Student: What is the target, and where does the antibody sit on it?

Tutor: It is a helix-turn-helix transcriptional regulator from Enterococcus, possibly just one domain. The site combines helical and loop residues, with greasy side chains flanked by charged ones. Structures and effects on binding here are all computed, not measured.

Student: The target sequence is MNSLKKARIEKGLSQKEAAKGIGISYSLLVKLENGLRGASDKNKVKIALFYDSTVQDIFFENSITNGEGVAR

The starting Fv is VH: EVQLVESGGGLVQPGGSLRLSCAASGFTSSYLLMHWVRQAPGKGLEWVAYIFDWVNVTSYADSVKGRFTISADTSKNTAYLQMNSLRAEDTAVYYCARRDQYFYSFRSFTNSFYFDYWGQGTLVTVSS VL: DIQMTQSPSSLSASVGDRVTITCRASQSISNRLAWYQQKPGKAPKLLIYSASTLHSGVPSRFSGSRSGTDFTLTISSLQPEDFATYYCQQSRSKPWTFGQGTKVEIK

Backbone model:
Amino acid sequence: MNSLKKARIEKGLSQKEAAKGIGISYSLLVKLENGLRGASDKNKVKIALFYDSTVQDIFFENSITNGEGVAR
Amino acid sequence: EVQLVESGGGLVQPGGSLRLSCAASGFTSSYLLMHWVRQAPGKGLEWVAYIFDWVNVTSYADSVKGRFTISADTSKNTAYLQMNSLRAEDTAVYYCARRDQYFYSFRSFTNSFYFDYWGQGTLVTVSS
Amino acid sequence: DIQMTQSPSSLSASVGDRVTITCRASQSISNRLAWYQQKPGKAPKLLIYSASTLHSGVPSRFSGSRSGTDFTLTISSLQPEDFATYYCQQSRSKPWTFGQGTKVEIK
Repeated sequence: MNSLKKARIEKGLSQKEAAKGIGISYSLLVKLENGLRGASDKNKVKIALFYDSTVQDIFFENSITNGEGVAR
Repeated sequence: EVQLVESGGGLVQPGGSLRLSCAASGFTSSYLLMHWVRQAPGKGLEWVAYIFDWVNVTSYADSVKGRFTISADTSKNTAYLQMNSLRAEDTAVYYCARRDQYFYSFRSFTNSFYFDYWGQGTLVTVSS
Repeated sequence: DIQMTQSPSSLSASVGDRVTITCRASQSISNRLAWYQQKPGKAPKLLIYSASTLHSGVPSRFSGSRSGTDFTLTISSLQPEDFATYYCQQSRSKPWTFGQGTKVEIK
């Protein structure tokens, strides 16, 4: 389960509910969760904001840049 | 240097409307990310709303949803809070506030909002 | 919503005293907690973010710590300019909630 889908399931939302909350189309969210399409930079930020998360944690989990990209 | 200046506060009757402005200067970022935080007289702080104009995202506290609208004019580096259907419990000093965020890459964008810049506040009094 | 329970509501202290203020989150917020100082008629001023990181220009007598969901602001030796009200704020998730405040008064 990729980090985008995991974030939605942890929030207890359907794909339709999440897409509405994020402000993207249902079709786009389905494609993003299934790895059929990449998200634009703006959509990555919108998704991260909706889930109270980071672009790194949602879209780039397991990247080697972890120590460089985290500001907490 | 870095400055946030609120304006537009005043006395208004219940059910009335006011529009607050927050003019920002001295920030180096090309986007406007601004929060409103209010404080009722003698009381604590309550987050109200924010806008991030680069991605067209807004969010509101439940206490103001449907009554308040936050917006931005990026060319003027100014955020606005349109307050409708005002109630006595909306009486407060309204601060605009923000975090000045820099990141080396898009991936490191943090969604942890604490406020290192605050305006002086503008008083809104809702009273008959 | 994440509730922030701050204690005490007020305290009296003398210059030179060690002062501690605590904040408890109703659920895990990781290290996503900030502390503010506010003087009458003024906007809040950021002291500490990420639970323990001093904001630029804040004197080293201020420190913060975390144990689970319990957070502590410590002033190691109270100065005259430290008489103010202190607020914690969780910065983990919307809505960003504040504690009710702790007023530090001169004894």

How do they meet?

Tutor: I number each chain sequentially and label antibody residues HC (heavy) or LC (light); unlabelled residues are the target's. HC CDR-H2 covers the helix from D41 to L49, HC CDR-H3 reaches across to V55 and F60, and LC CDR-L3 meets D52.

Student: What happens with HC V55D, HC F106W and LC R32Y?

Tutor: This variant is expected to be a much weaker binder. HC V55 originally touches K42, V45 and K46, and HC F106 touches D41, K44, V45 and V55; LC R32 has no stable contact. Charge or bulk beside V45 may be unwelcome, but no reliable pose emerges to show it.

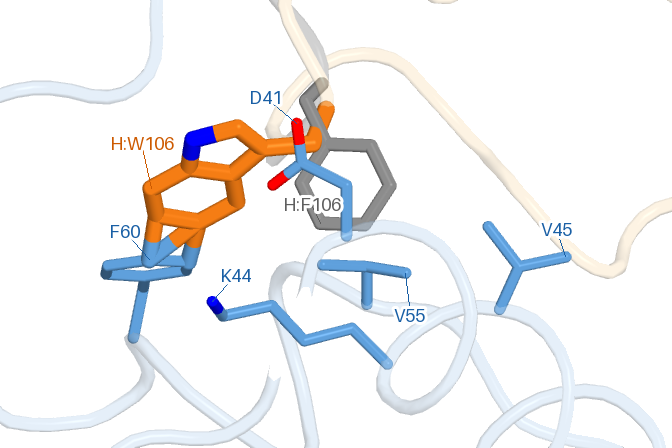
HC F106W near target D41, K44, V45 and V55, with the old side chain gray, the new one orange and target residues blue. Here and below, any dashes link polar atoms that lie close in one sampled model; some don't hold up in repeat predictions, and the text doesn't count them.

Student: And HC F113P with LC R32V and LC S50G?

Tutor: A weaker binder is expected. Proline loses the contact of HC F113 with L49, while neither LC position holds the target before or after. That loss is a plausible cause, though untested alone.

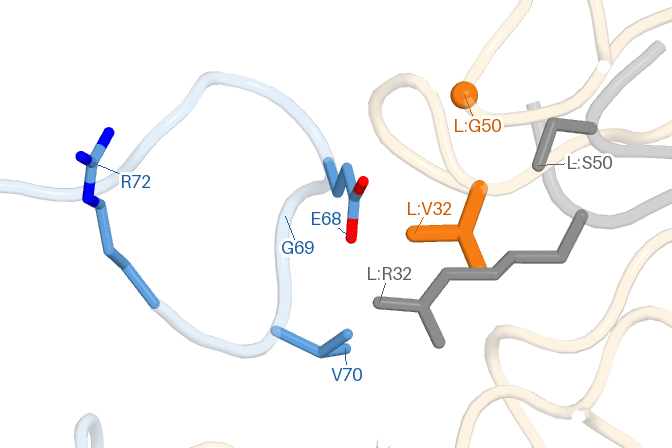
LC R32V and LC S50G with target E68, G69, V70 and R72.

Student: How about HC F52L, HC R107Y and LC S93T?

Tutor: Predicted binding is about unchanged. HC L52 only grazes V45 and L49, where phenylalanine rests against both. HC Y107 keeps the Q56 and F60 contacts and adds hydrogen bonds to D41 and the V55 backbone, while LC T93 stays against D52. Gains and losses may cancel, and the starting design remains the baseline.

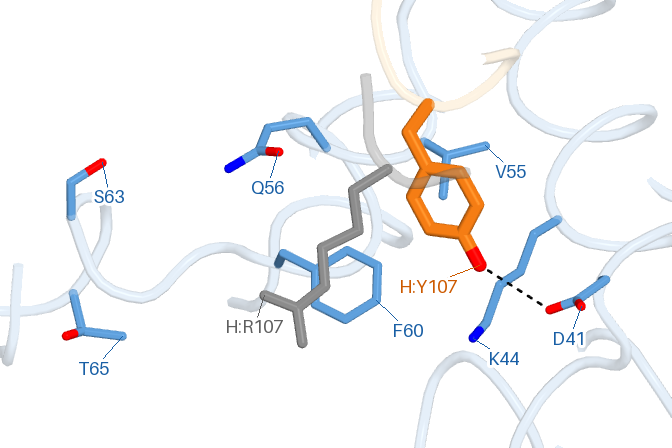
HC R107Y with target D41, V55, Q56 and F60.

Student: What if HC R107Y comes with HC F106V?

Tutor: The pair is expected to give a stronger binder and becomes the baseline. HC V106 keeps D41, V45 and V55 but releases K44. HC Y107 trades the Q56 backbone bond and F60 for packing against V55, Q56 and F59. The smaller valine may let the loop resettle, but neither substitution is isolated.

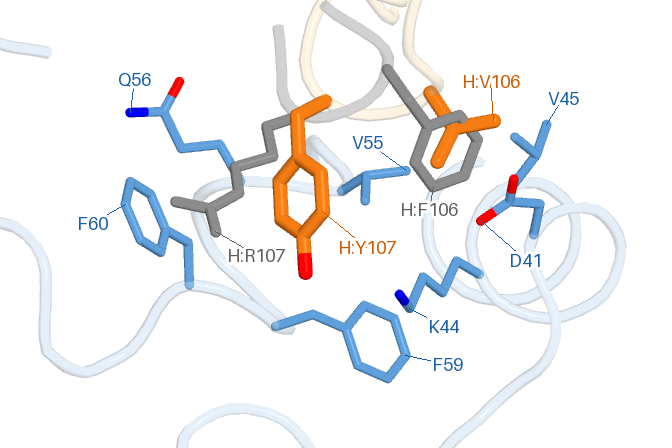
HC F106V and HC R107Y with target D41, V45, V55, Q56 and F59.

Student: What does HC V57I do?

Tutor: It is expected to make a weaker binder. Both side chains touch K46 and L49, so the contacts do not explain the drop.

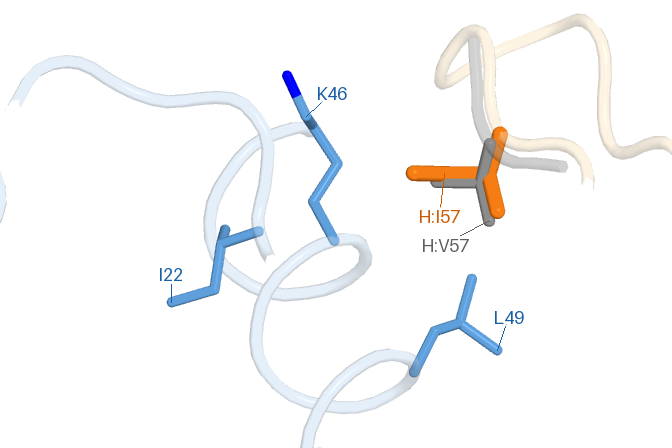
HC V57I with target K46 and L49.

Student: And HC N111P?

Tutor: Here a stronger binder is expected, and we carry it forward. Asparagine hydrogen-bonds to the S53 backbone; proline instead lies against L49, S53 and T54. HC Y50 also gains L49, although LC contacts with D52 thin out. The ring may both fit this surface and stiffen the loop usefully.

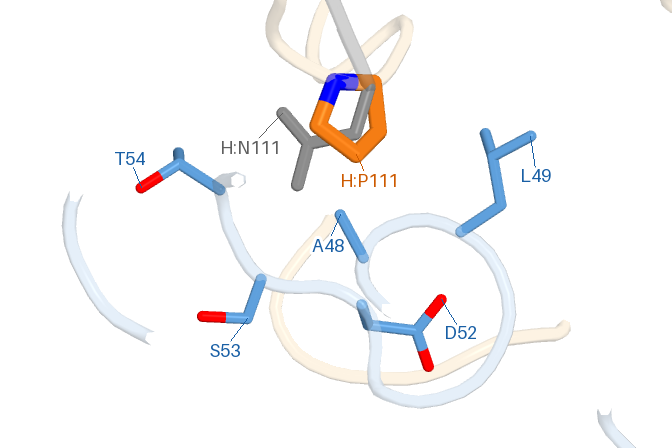
HC N111P with target L49, S53 and T54.

Student: What about LC S93G and LC K94R?

Tutor: Together they are expected to make a far weaker binder. LC position 93 barely reaches the target either way. Arginine retains lysine's salt bridge with D52 and adds F50, but the pose moves, and HC Y50 and HC V57 lose L49. The new polar contacts may not repay that lost packing.

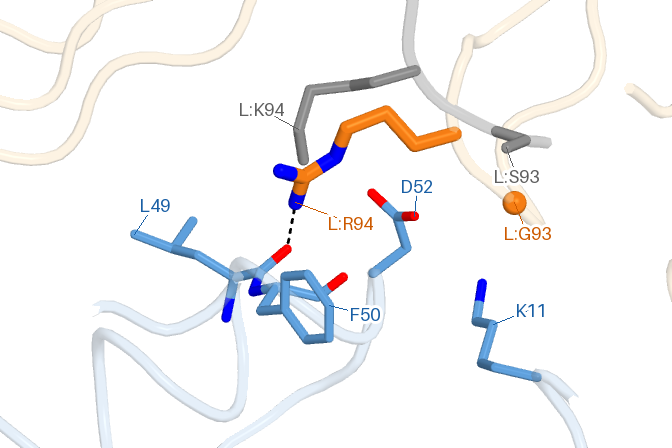
LC S93G and LC K94R with target K11, L49, F50 and D52.

Student: Suppose we combine HC W54M, HC V55P and HC F109Y.

Tutor: We should expect a much weaker binder. All three original residues touch V45, and HC W54 also covers D41 and K42. Disturbing them together may dismantle the hydrophobic center, but without a trustworthy pose the new contacts are unknown.

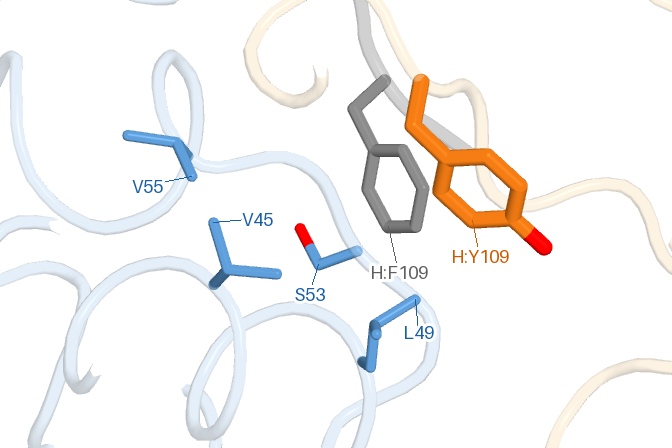
HC F109Y with target V45, L49, S53 and V55.

Student: How do HC W54D and HC P111Y fare?

Tutor: This variant is also expected to be a far weaker binder. Aspartate keeps the backbone hydrogen bond to K42 but loses tryptophan's packing on D41, K42 and V45. HC Y111 holds L49 and T54, exchanging S53 for A48. Losing the broad indole surface probably hurts, though the tyrosine could contribute.

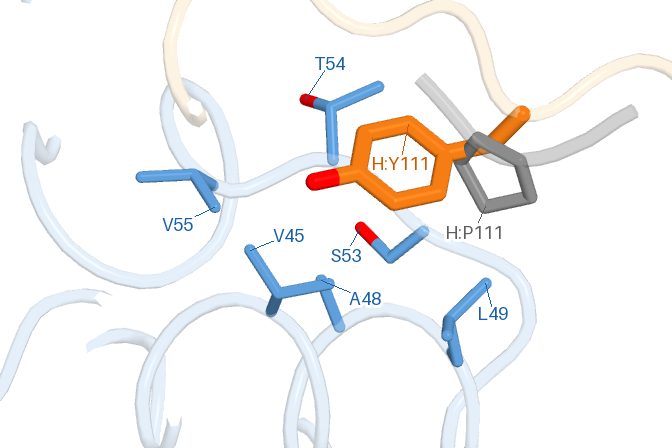
HC P111Y with target A48, L49, S53 and T54.

Student: And HC V106L, HC S108T and HC F113H?

Tutor: The expectation is a much weaker binder. Leucine exchanges V45 for V55, histidine gives up phenylalanine's contacts with D52, S53 and T54, and HC position 108 stays unengaged. Poorer packing at either of the other two positions could be responsible.

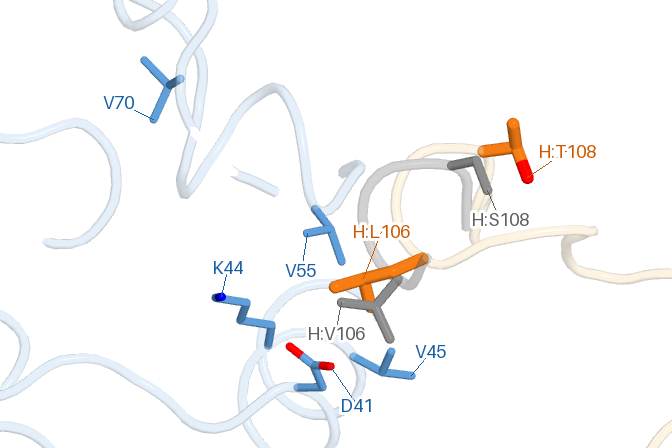
HC V106L and HC S108T with target D41, V45 and V55.

Student: What about HC V106T alone?

Tutor: It is expected to be a weaker binder. Valine sits against D41 and V45, whereas threonine only brushes D41. Their shapes are similar, so a hydroxyl seems a poor replacement for a methyl here.

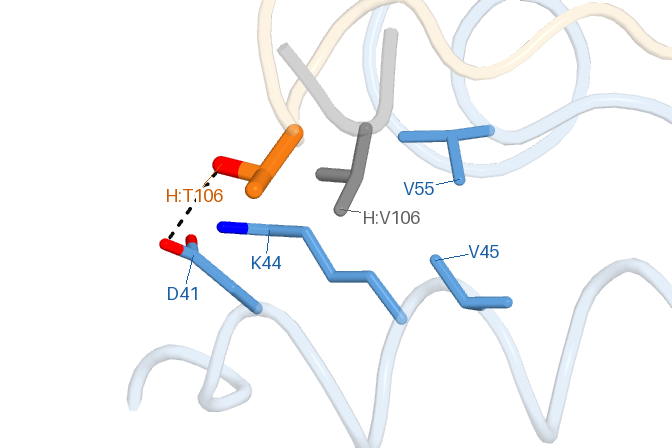
HC V106T with target D41 and V45.

Student: What comes of HC S105T with LC W96Y?

Tutor: Little change in binding is expected, so the baseline stays. HC position 105 loses a faint touch on V70, and LC position 96 loosens against D52. Other LC contacts with D52 return, perhaps compensating.

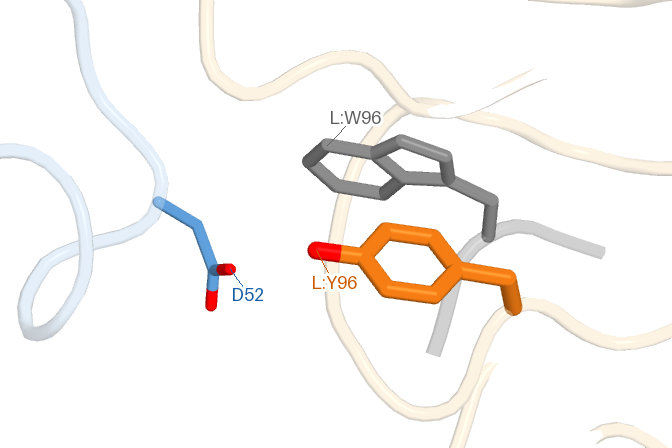
LC W96Y with target D52.

Student: And HC Y107R, HC T110D and LC T53S?

Tutor: This is expected to be a stronger binder and replaces the baseline. The restored arginine leaves V55, F59 and S63 to pack on F60 and hydrogen-bond with Q56, including backbone to backbone. HC F109 gains A48 and a backbone bond to V55. HC D110 keeps T54, and LC position 53 remains out of contact. Backbone pairing may help, but no single substitution can take credit.

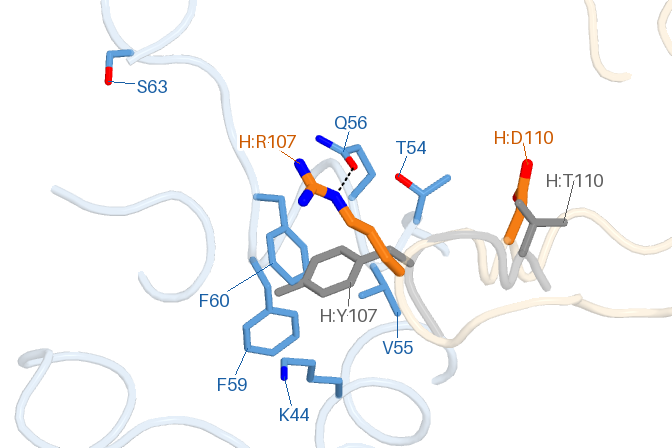
HC Y107R and HC T110D with target T54, V55, Q56 and F60.

Student: What about HC R107E and LC S93R?

Tutor: Expected binding is much the same, and neither is kept. Glutamate retains F60 but loses the Q56 bonds and approaches the like-charged D41. LC R93 touches D52 as serine does, and its positive charge might offset those costs.

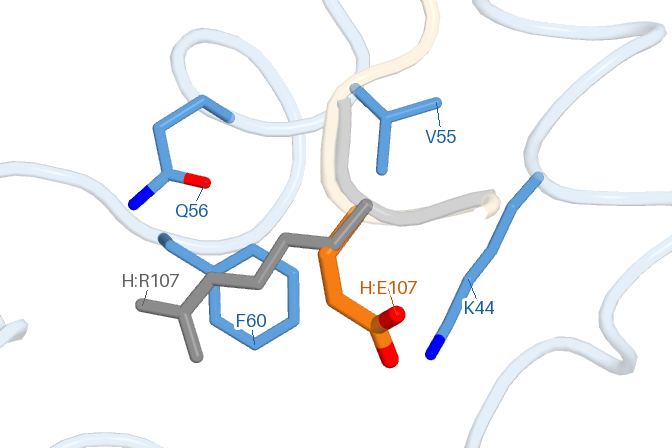
HC R107E with target K44, V55, Q56 and F60.

Student: And HC P111N, LC S53T and LC W96Y?

Tutor: They are expected to yield a weaker binder. Asparagine keeps L49 but swaps proline's packing on D52 and S53 for a hydrogen bond to the S53 backbone, and HC R107 loses its backbone pairing with Q56. The LC substitutions make little or no contact. This fits the earlier preference for proline.

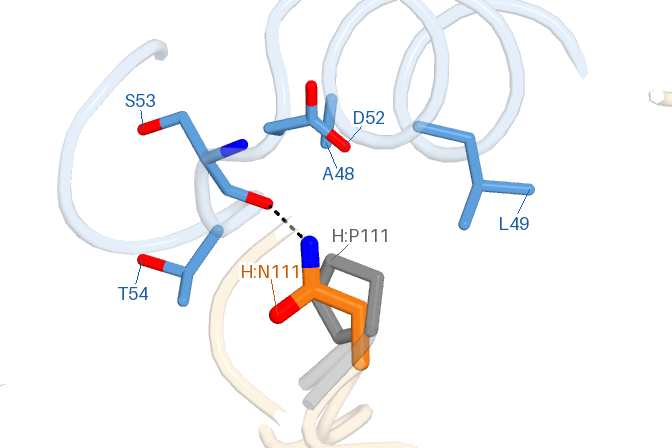
HC P111N with target L49, D52 and S53, the old binder overlaid on the new pose.

Student: Which design is best overall?

Tutor: The one carrying HC F106V, HC T110D, HC N111P and LC T53S. It is expected to be a much stronger binder than the start, with a confidently modelled interface. Its sequence is VH: EVQLVESGGGLVQPGGSLRLSCAASGFTSSYLLMHWVRQAPGKGLEWVAYIFDWVNVTSYADSVKGRFTISADTSKNTAYLQMNSLRAEDTAVYYCARRDQYFYSVRSFDPSFYFDYWGQGTLVTVSS VL: DIQMTQSPSSLSASVGDRVTITCRASQSISNRLAWYQQKPGKAPKLLIYSASSLHSGVPSRFSGSRSGTDFTLTISSLQPEDFATYYCQQSRSKPWTFGQGTKVEIK

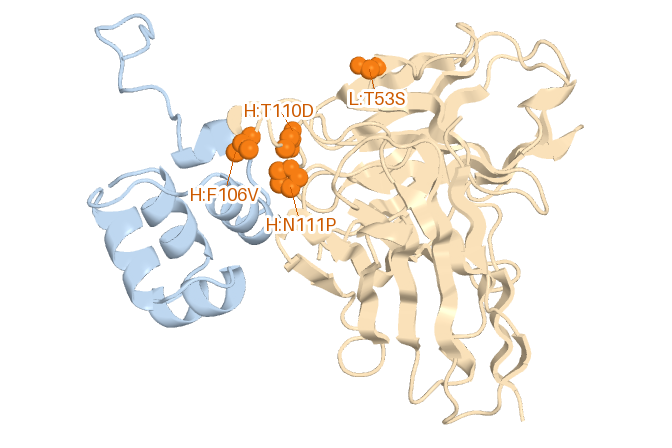
The final complex, with the target pale blue, the binder pale orange and side chains that differ from the start as orange spheres.

Student: So what does this target want?

Tutor: The predictions favor nonpolar cover over V45 and L49: aromatics at HC W54, HC F109 and HC F113, and compact valines at HC V55, HC V57 and HC V106. They favor HC P111 against the D52–S53 loop, backbone pairing with V55 and Q56, and LC K94 bridging to D52. HC position 107 appears more tolerant.

The clearest things to avoid are threonine at HC 106, isoleucine at HC 57 and asparagine at HC 111. Replacing HC W54, HC V55, HC F113 or LC K94 also looks risky, though that evidence comes only from combined substitutions.